# Tuning an antibody against RaiA, from CDR to CDR

The surface this antibody Fv covers on RaiA, a ribosome-associated translation inhibitor from Chitinophagaceae, is mostly helical. It mixes acidic and basic side chains with a few hydrophobic ones and takes in a short acidic loop.

The target sequence: MKVNLKCLRFSPKEHLKEFVTEKVSKLERFDDKIISAEVTLSIQDGKHVDNKACDIRLVVPGNDLIVKKAATSFEAAILDNVETLQNLLNRKREKAVH

The starting antibody: VH: EVQLVQSGAEVKKPGSSVKVSCKASGYISSSSDMNWVRQAPGQGLEWMGEITPIVGRPFYAQKFQGRVTITADKSTSTAYMELSSLRSEDTAVYYCAREMRLSSKGWVLLYWGQGTTVTVSS VL: DIQMTQSPSSLSASVGDRVTITCRISENVGKGLAWYQQKPGKAPKLLIYAASNLADGVPSRFSGSGSGTDFTLTISSLQPEDFATYYCQHSYGRPFTFGQGTKLEIK

Folding the sequences together gives this model.
């Protein structure tokens, strides 16, 4: 699947780009029909330590899956979103069996 | 070259805990997960859980939930697996293994430690 | 959980024989299956990934085939060093699941 990364008002280091690509690509283990993932990283306004935001739009046949999370690091926010998407993909597969 | 070196064999009594270490050397991507797999004598391979070392976030097989703790120390490139409330059935060789993506459908455990024998006996 | 069954559980064969080992999976995993070789006292070693791709350093006498629910590992001409236990493993979802293993003994 294609992984598109957009970072709002900052430039990501190479290891963050690698982390995004590898962790989001891991969703291929949970669904064969994923077309692409649109990942947006931003730093939320304010002084909260949990201001590293990750939004993922997973393009699949049918309705796209959209998840959003903020955390103390981008890597944590990305991993949280990937885990949520894994659960959603499993639930979608279980319903399709019906 | 990537190498995974595990701590030495241990003999434990029932009810105690064991903590096995796995030190990585060579280049390993910070996004690569460390996995733990065990093998009881004469039995097959059993996945126990994984950790994303840069985040320190583990995920456990349901069978081991509540007894296993997987951690990582990024500064020493070392992962740990601790198994508590040991029983004789926990006698096994414990492996660490690094997950790698070789292709879109080729998610594999490519690099393995040498294994740590844990014996639980009275 | 996805169930995996290897066949046979064990077999004996002679050097030079063609050997096939099968792995049947309860759900369609596409090409998401790997094969490992494990010799006594050693960690498993990757042989095949994504159903049919040979891992680096693995002899060409090993091959894999299949997709969906039925997969096969083939050794075209058995060598003495191929005495081992073979495991299939799917990477579809969690947990990682291994087949129960196939013990290959050389006559």
């Amino acid at each position: 699947m294609k992984v598109n990364l957009k970072c709002l008002r900052f430039s990501p280091k190479e290891h963050l780009k690698e982390f995004v690509t590898e962790k989001v690509s891991k969703l291929e283990r949970f669904d064969d029909k994923i077309i692409s993932a649109e990942v947006t990283l931003s730093i939320q306004d304010g002084k909260h330590v949990d201001n590293k935001a990750c939004d993922i739009r997973l393009v699949v046949p049918g309705n796209d899956l959209i998840v959003k999370k903020a955390a103390t690091s981008f890597e944590a926010a990305i991993l949280d979103n990937v885990e949520t998407l894994q659960n959603l993909l499993n639930r979608k597969r279980e319903k399709a069996v019906h | 070259e990537v190498q995974l070196v595990q701590s030495g064999a241990e003999v434990k009594k029932p009810g105690s805990s064991v903590k096995v270490s796995c030190k990585a050397s060579g280049y390993i991507s910070s996004s690569s997960d460390m996995n733990w797999v065990r093998q009881a004598p004469g039995q097959g391979l059993e996945w126990m859980g994984e950790i994303t070392p840069i985040v320190g976030r583990p995920f456990y097989a349901q069978k081991f939930q509540g007894r296993v703790t997987i951690t990582a120390d990024k500064s020493t490139s070392t992962a740990y697996m601790e198994l508590s409330s040991l029983r004789s059935e926990d006698t096994a060789v414990y492996y660490c293994a690094r997950e790698m993506r070789l292709s879109s459908k080729g998610w594999v455990l490519l690099y393995w430690g040498q294994g740590t024998t844990v014996t639980v006996s009275s | 959980d996805i169930q995996m069954t290897q066949s046979p559980s064990s077999l004996s064969a002679s050097v030079g024989d063609r050997v096939t080992i099968t792995c049947r999976i309860s759900e369609n995993v596409g090409k998401g299956l790997a094969w490992y070789q494990q010799k006594p006292g050693k960690a498993p070693k990757l042989l095949i990934y994504a159903a049919s791709n040979l891992a680096d350093g693995v002899p060409s006498r090993f091959s894999g085939s299949g997709s969906g629910t039925d997969f096969t590992l083939t050794i075209s001409s058995l060598q003495p060093e191929d005495f081992a236990t073979y495991y299939c493993q799917h990477s579809y979802g969690r947990p990682f699941t291994f087949g129960q293993g196939t013990k290959l003994e050389i006559k």

Numbering runs sequentially along each chain, not by an antibody scheme. Residues marked heavy-chain or light-chain belong to the antibody, as do all mutations. Every structure and outcome here is a model's prediction, untested by experiment. Each design builds on the current lead and is compared with it.

## Heavy-chain W107D

Heavy-chain W107D, in CDR-H3, is predicted to reduce affinity sharply. The tryptophan lies across target E22, S25, K26 and R29, and the variant has no reliable docked structure. A small carboxylate probably cannot replace that broad packing in these surroundings.

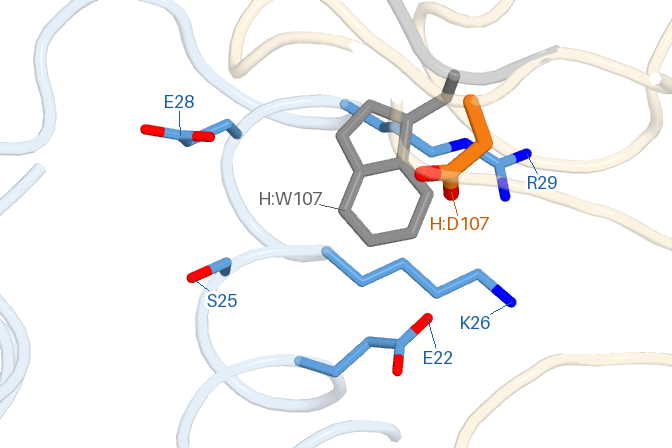
Heavy-chain W107D overlaid on the earlier pose near target E22, S25, K26 and R29, with the old side chain gray, the new one orange and target residues blue. Dashes in these pictures mark polar contacts in a single prediction; the description keeps to bonds found in a majority of the models.

## Light-chain E27D

Light-chain E27D, in CDR-L1, behaves in the model like the current lead. The shorter acid keeps the salt bridge to target R93, so either length seems to serve. The mutation is not kept.

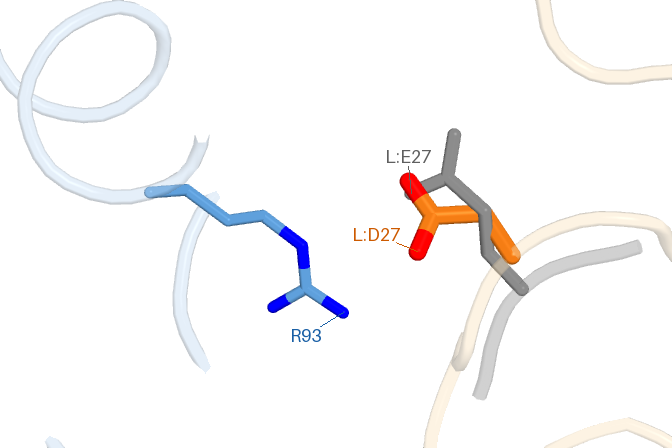
Light-chain E27D beside target R93.

## Heavy-chain T52D

The prediction places heavy-chain T52D, in CDR-H2, above the current lead. Threonine packs against target F19 and L79 and hydrogen-bonds to K23. Aspartate gives up the F19 contact but forms a salt bridge with K23, and that charge pairing plausibly explains the gain. This design becomes the lead.

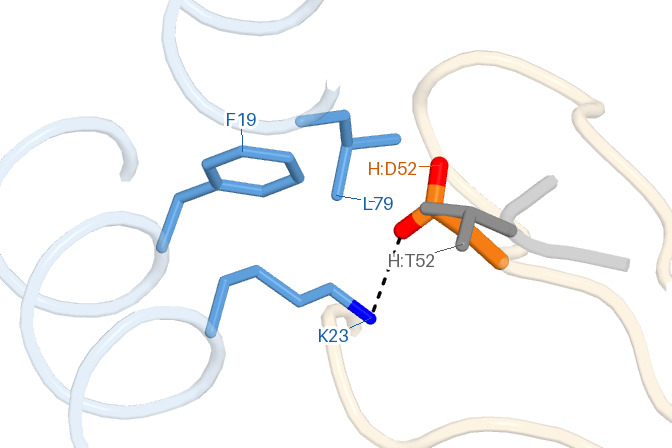
Heavy-chain T52D with target F19, K23 and L79.

## Light-chain E27Y and F96Y

Together, light-chain E27Y and F96Y are predicted to be affinity-neutral. In CDR-L1, tyrosine trades the salt bridge to target R93 for a hydrogen bond and packing against R93 and V97. In CDR-L3, the other tyrosine rests on target R29 as phenylalanine did. Neither is kept.

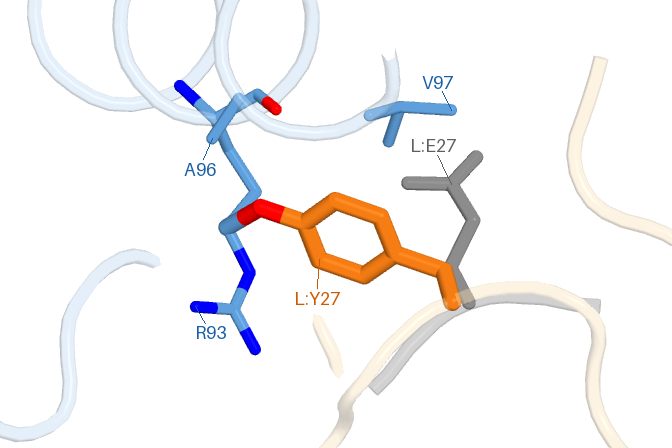
Light-chain E27Y with target R93, A96 and V97.

## Heavy-chain E50K with light-chain G93N and F96Y

Combining heavy-chain E50K with light-chain G93N and F96Y gives a severely compromised binder in the model, with no dependable placement on the target. E50K turns a CDR-H2 salt-bridge partner of target K26 into a like charge. G93N adds a side chain where the CDR-L3 backbone hydrogen-bonds to target R29. Both are likelier culprits than the previously tolerated F96Y, though neither is isolated.

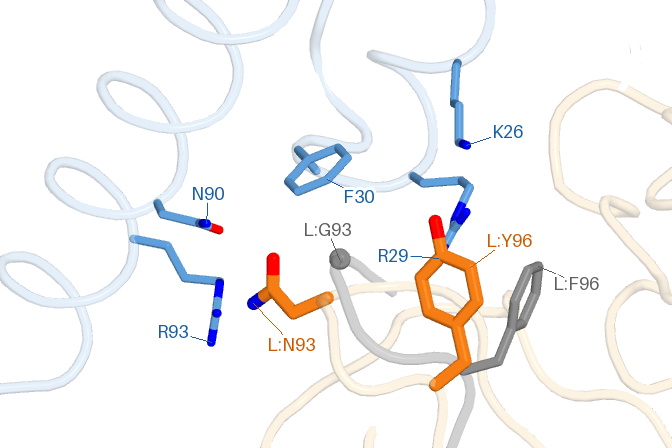
Light-chain G93N and F96Y overlaid on the earlier pose near target K26, R29 and F30.

## Heavy-chain S31L and light-chain Y92W

Heavy-chain S31L with light-chain Y92W is computed to be level with the current lead. The CDR-H1 leucine shifts its packing from target F19 and E22 to E18 and F19, retaining the backbone hydrogen bond to K23. The CDR-L3 tryptophan adds target D31 and D32 to the tyrosine's contacts with R29, F30 and R93. The extra bulk brings no evident benefit, and the lead stands.

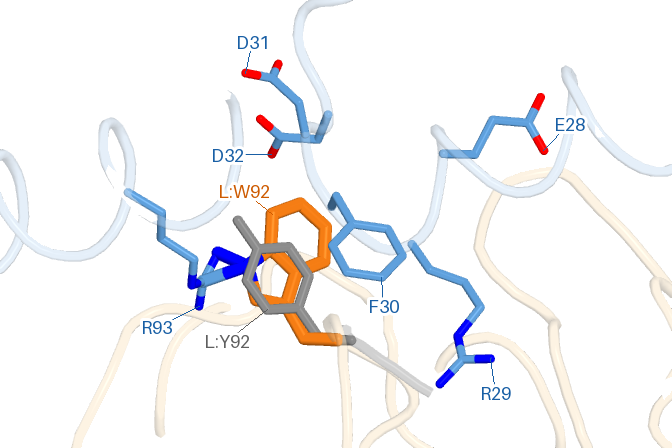
Light-chain Y92W with target R29, F30, D31, D32 and R93.

## Heavy-chain I54M and W107E with light-chain R94I

Heavy-chain I54M and W107E with light-chain R94I are expected to cut affinity heavily. The model cannot settle on a complex. The mutations replace a CDR-H2 isoleucine resting on target F19 and E75, the broadly packed tryptophan, and a CDR-L3 arginine near the like-charged target K26. W107E echoes the first design, but blame cannot be assigned.

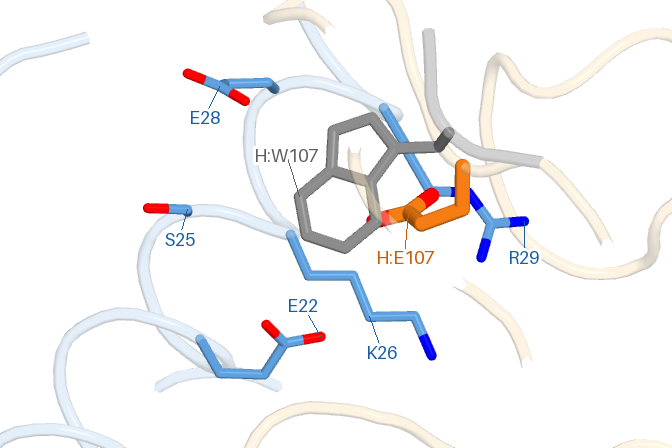
Heavy-chain W107E overlaid on the earlier pose near target S25, K26, E28 and R29.

## Heavy-chain S31A and light-chain G32R

Heavy-chain S31A with light-chain G32R behaves as an improved binder in the model. Alanine preserves serine's contacts with target F19, E22 and K23. In CDR-L1, where glycine had no stable contact, arginine forms a salt bridge with target D32, hydrogen-bonds to the backbone of E28 and D31, and packs against R29. A long cation should suit this acidic loop, although the two mutations are not separated here. Both join the lead.

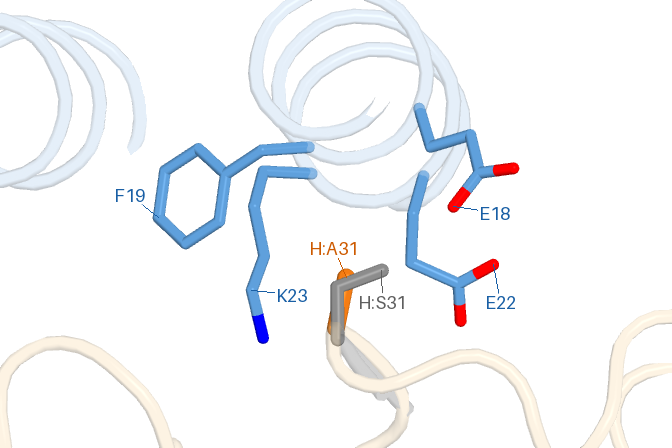
Heavy-chain S31A with target E18, F19, E22 and K23.

## Light-chain G30S

The prediction puts light-chain G30S, in CDR-L1, on a par with the current lead. Glycine makes no lasting contact and serine only grazes target D32, apparently too little to matter. It is not kept.

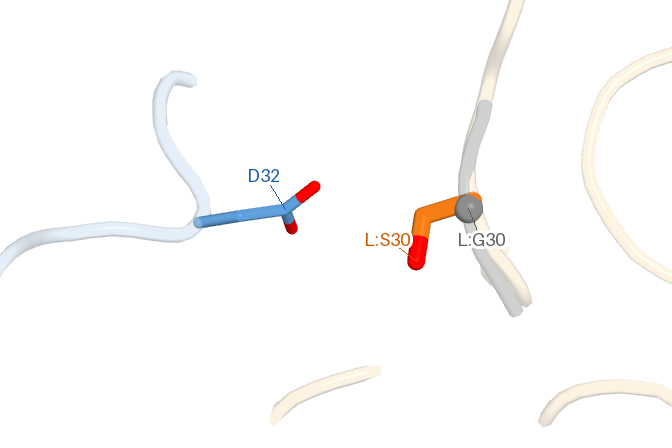
Light-chain G30S beside target D32.

## Heavy-chain W107D on the updated lead

Here heavy-chain W107D is predicted to be strongly affinity-reducing. Tryptophan covers target E22, S25, K26 and R29 and hydrogen-bonds to E28, whereas aspartate touches only R29. Heavy-chain E50 also loses its salt bridge to target K26. The lost packing seems to go uncompensated, and the lead stands.

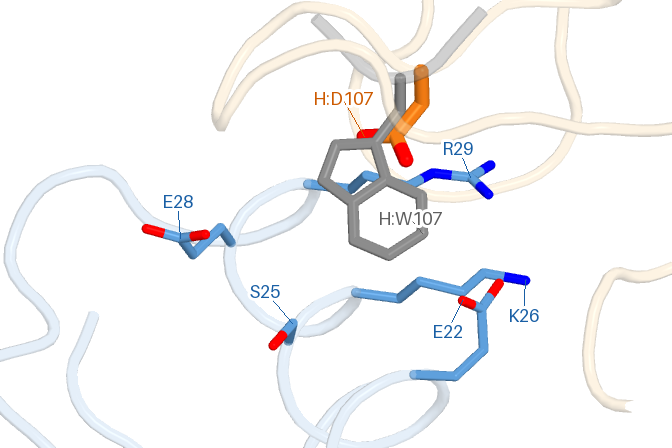
Heavy-chain W107D with target E22, S25, K26, E28 and R29.

## Heavy-chain S32H

Heavy-chain S32H, in CDR-H1, models as equivalent to the current lead. Serine only brushes target E22, while histidine packs against it and forms a hydrogen bond. Why this brings no gain is unclear, and the mutation is left behind.

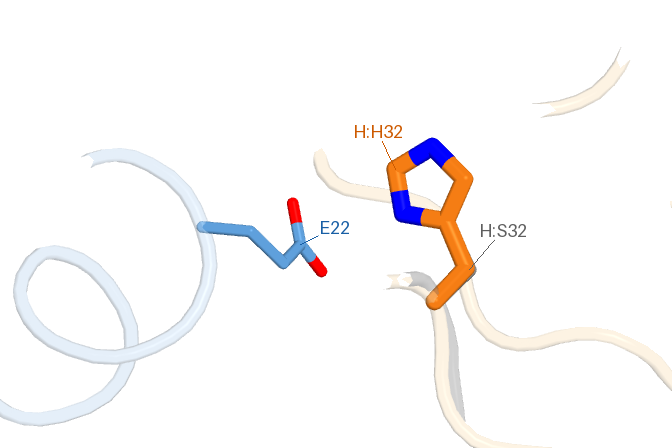
Heavy-chain S32H beside target E22.

## Light-chain R32I

The calculation places light-chain R32I below the current lead. Isoleucine just skims target E28 and R29, losing arginine's backbone hydrogen bonds and its salt bridge to D32. Heavy-chain K105 lets go of target D32 too. This single change supports the idea that the loop favors a long, positive partner, and arginine stays.

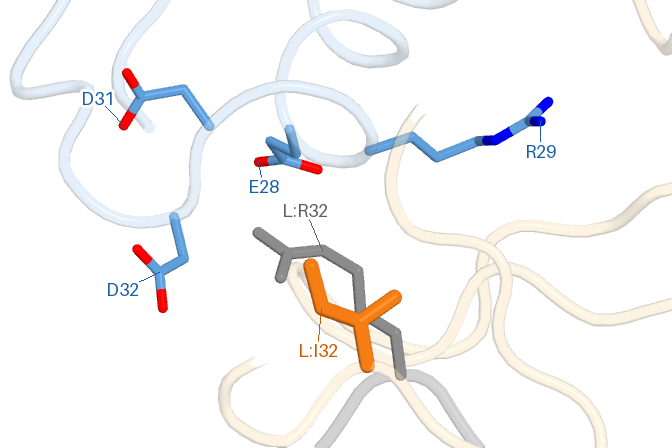
Light-chain R32I with target E28, R29, D31 and D32.

## Heavy-chain S29A and V55Y

Heavy-chain S29A with V55Y is predicted to lower affinity. Alanine drops a faint CDR-H1 contact with target E18. In CDR-H2, valine nestles against target E75, A76 and L79, but tyrosine reaches only L79, and heavy-chain I54 loses target E75. The ring may be too bulky, though it is not tried alone. Neither mutation is kept.

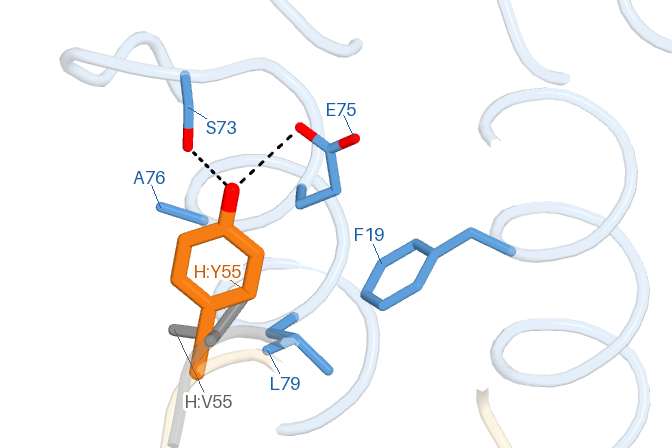
Heavy-chain V55Y with target F19, E75, A76 and L79.

## Light-chain G93R

Light-chain G93R behaves as a badly compromised binder in the model. Glycine's backbone hydrogen bonds to target R29 disappear, and arginine packs against F30 instead. A side chain here probably prevents CDR-L3 from approaching as closely, so glycine stays.

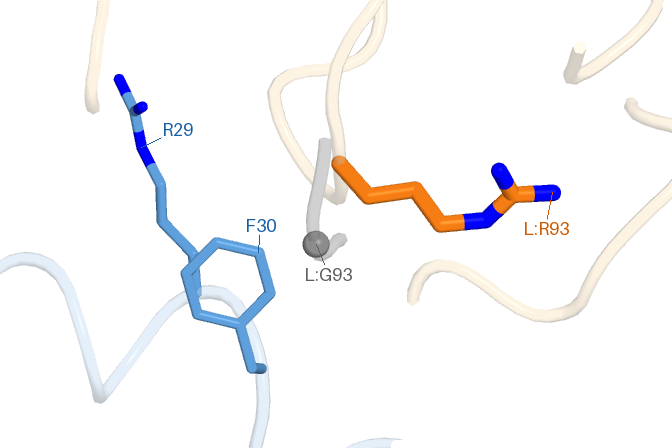
Light-chain G93R with target R29 and F30.

## Heavy-chain E99D and W107D with light-chain P95S

The prediction places heavy-chain E99D and W107D with light-chain P95S above the current lead. In CDR-H3, the shorter D99 keeps its salt bridge to target K26 but loses the one to R29, and D107 again touches only R29. In CDR-L3, serine makes a backbone hydrogen bond to target R29, which proline only grazed.

Elsewhere, heavy-chain Y27, S29 and S30 gain hydrogen bonds to target E18, E22 and the H15 backbone, respectively, while heavy-chain D33 and E50 lose their bridges to K26. The interface may have resettled in a way that offsets the missing tryptophan. No single mutation can take the credit, and all three enter the lead.

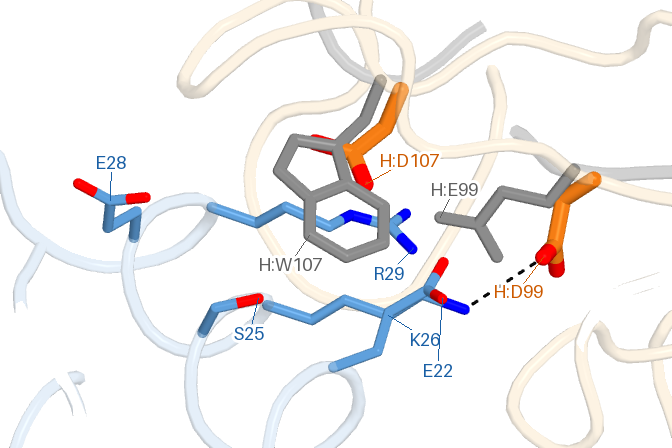
Heavy-chain W107D and E99D with target E22, S25, K26, E28 and R29.

## Heavy-chain R101M

Heavy-chain R101M, in CDR-H3, is predicted to cause a large loss of affinity. Arginine hydrogen-bonds to target S25, packs against K26 and forms a salt bridge with E28. Methionine yields no trustworthy complex, suggesting that length without the charged tip is insufficient. Arginine stays.

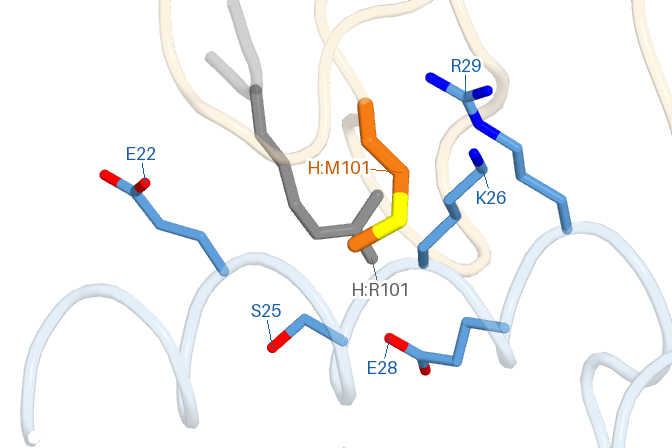
Heavy-chain R101M with target S25, K26, E28 and R29.

## Light-chain N28Y and G93W

Light-chain N28Y with G93W models as a much poorer binder. The CDR-L1 tyrosine brushes target R93, where asparagine had no regular contact. Tryptophan packs against target F30 and N90 but forfeits glycine's backbone bonds to R29, as arginine did. That shared loss is the likely cause, and neither mutation is kept.

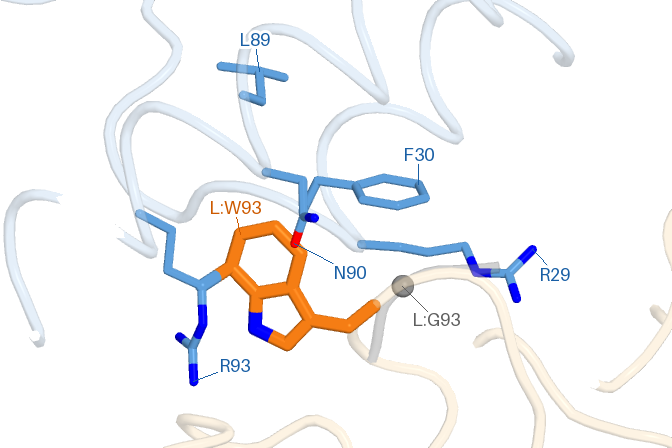
Light-chain G93W with target R29, F30, N90 and R93.

## What this target wants

The best design carries heavy-chain S31A, T52D, E99D and W107D with light-chain G32R and P95S. It has a confidently modelled interface and is predicted to bind far better than the start.

Its sequence: VH: EVQLVQSGAEVKKPGSSVKVSCKASGYISSASDMNWVRQAPGQGLEWMGEIDPIVGRPFYAQKFQGRVTITADKSTSTAYMELSSLRSEDTAVYYCARDMRLSSKGDVLLYWGQGTTVTVSS VL: DIQMTQSPSSLSASVGDRVTITCRISENVGKRLAWYQQKPGKAPKLLIYAASNLADGVPSRFSGSGSGTDFTLTISSLQPEDFATYYCQHSYGRSFTFGQGTKLEIK

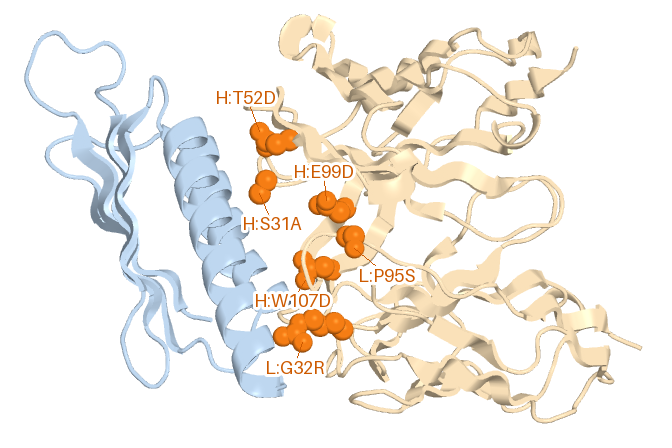
The final complex, with the target pale blue, the antibody pale orange and side chains that differ from the start as orange spheres.

The predictions favor matched charges along the helix and loop. Acids at heavy-chain 33 and 52 meet target K23, and one at heavy-chain 99 meets K26. Arginines at heavy-chain 101 and light-chain 32 engage target E28 and D32. Target R29 is held by the CDR-L3 backbone, with glycine preferred at light-chain 93. Compact hydrophobic residues at heavy-chain 54 and 55 cover the patch around target F19 and L79, while light-chain 27 accepts either acid or tyrosine.

The predictions argue against side chains at light-chain 93, hydrophobic replacements for those two arginines, and possibly a large ring at heavy-chain 55. At heavy-chain 107 they favor tryptophan over a lone swap to aspartate, which succeeds only alongside heavy-chain E99D and light-chain P95S.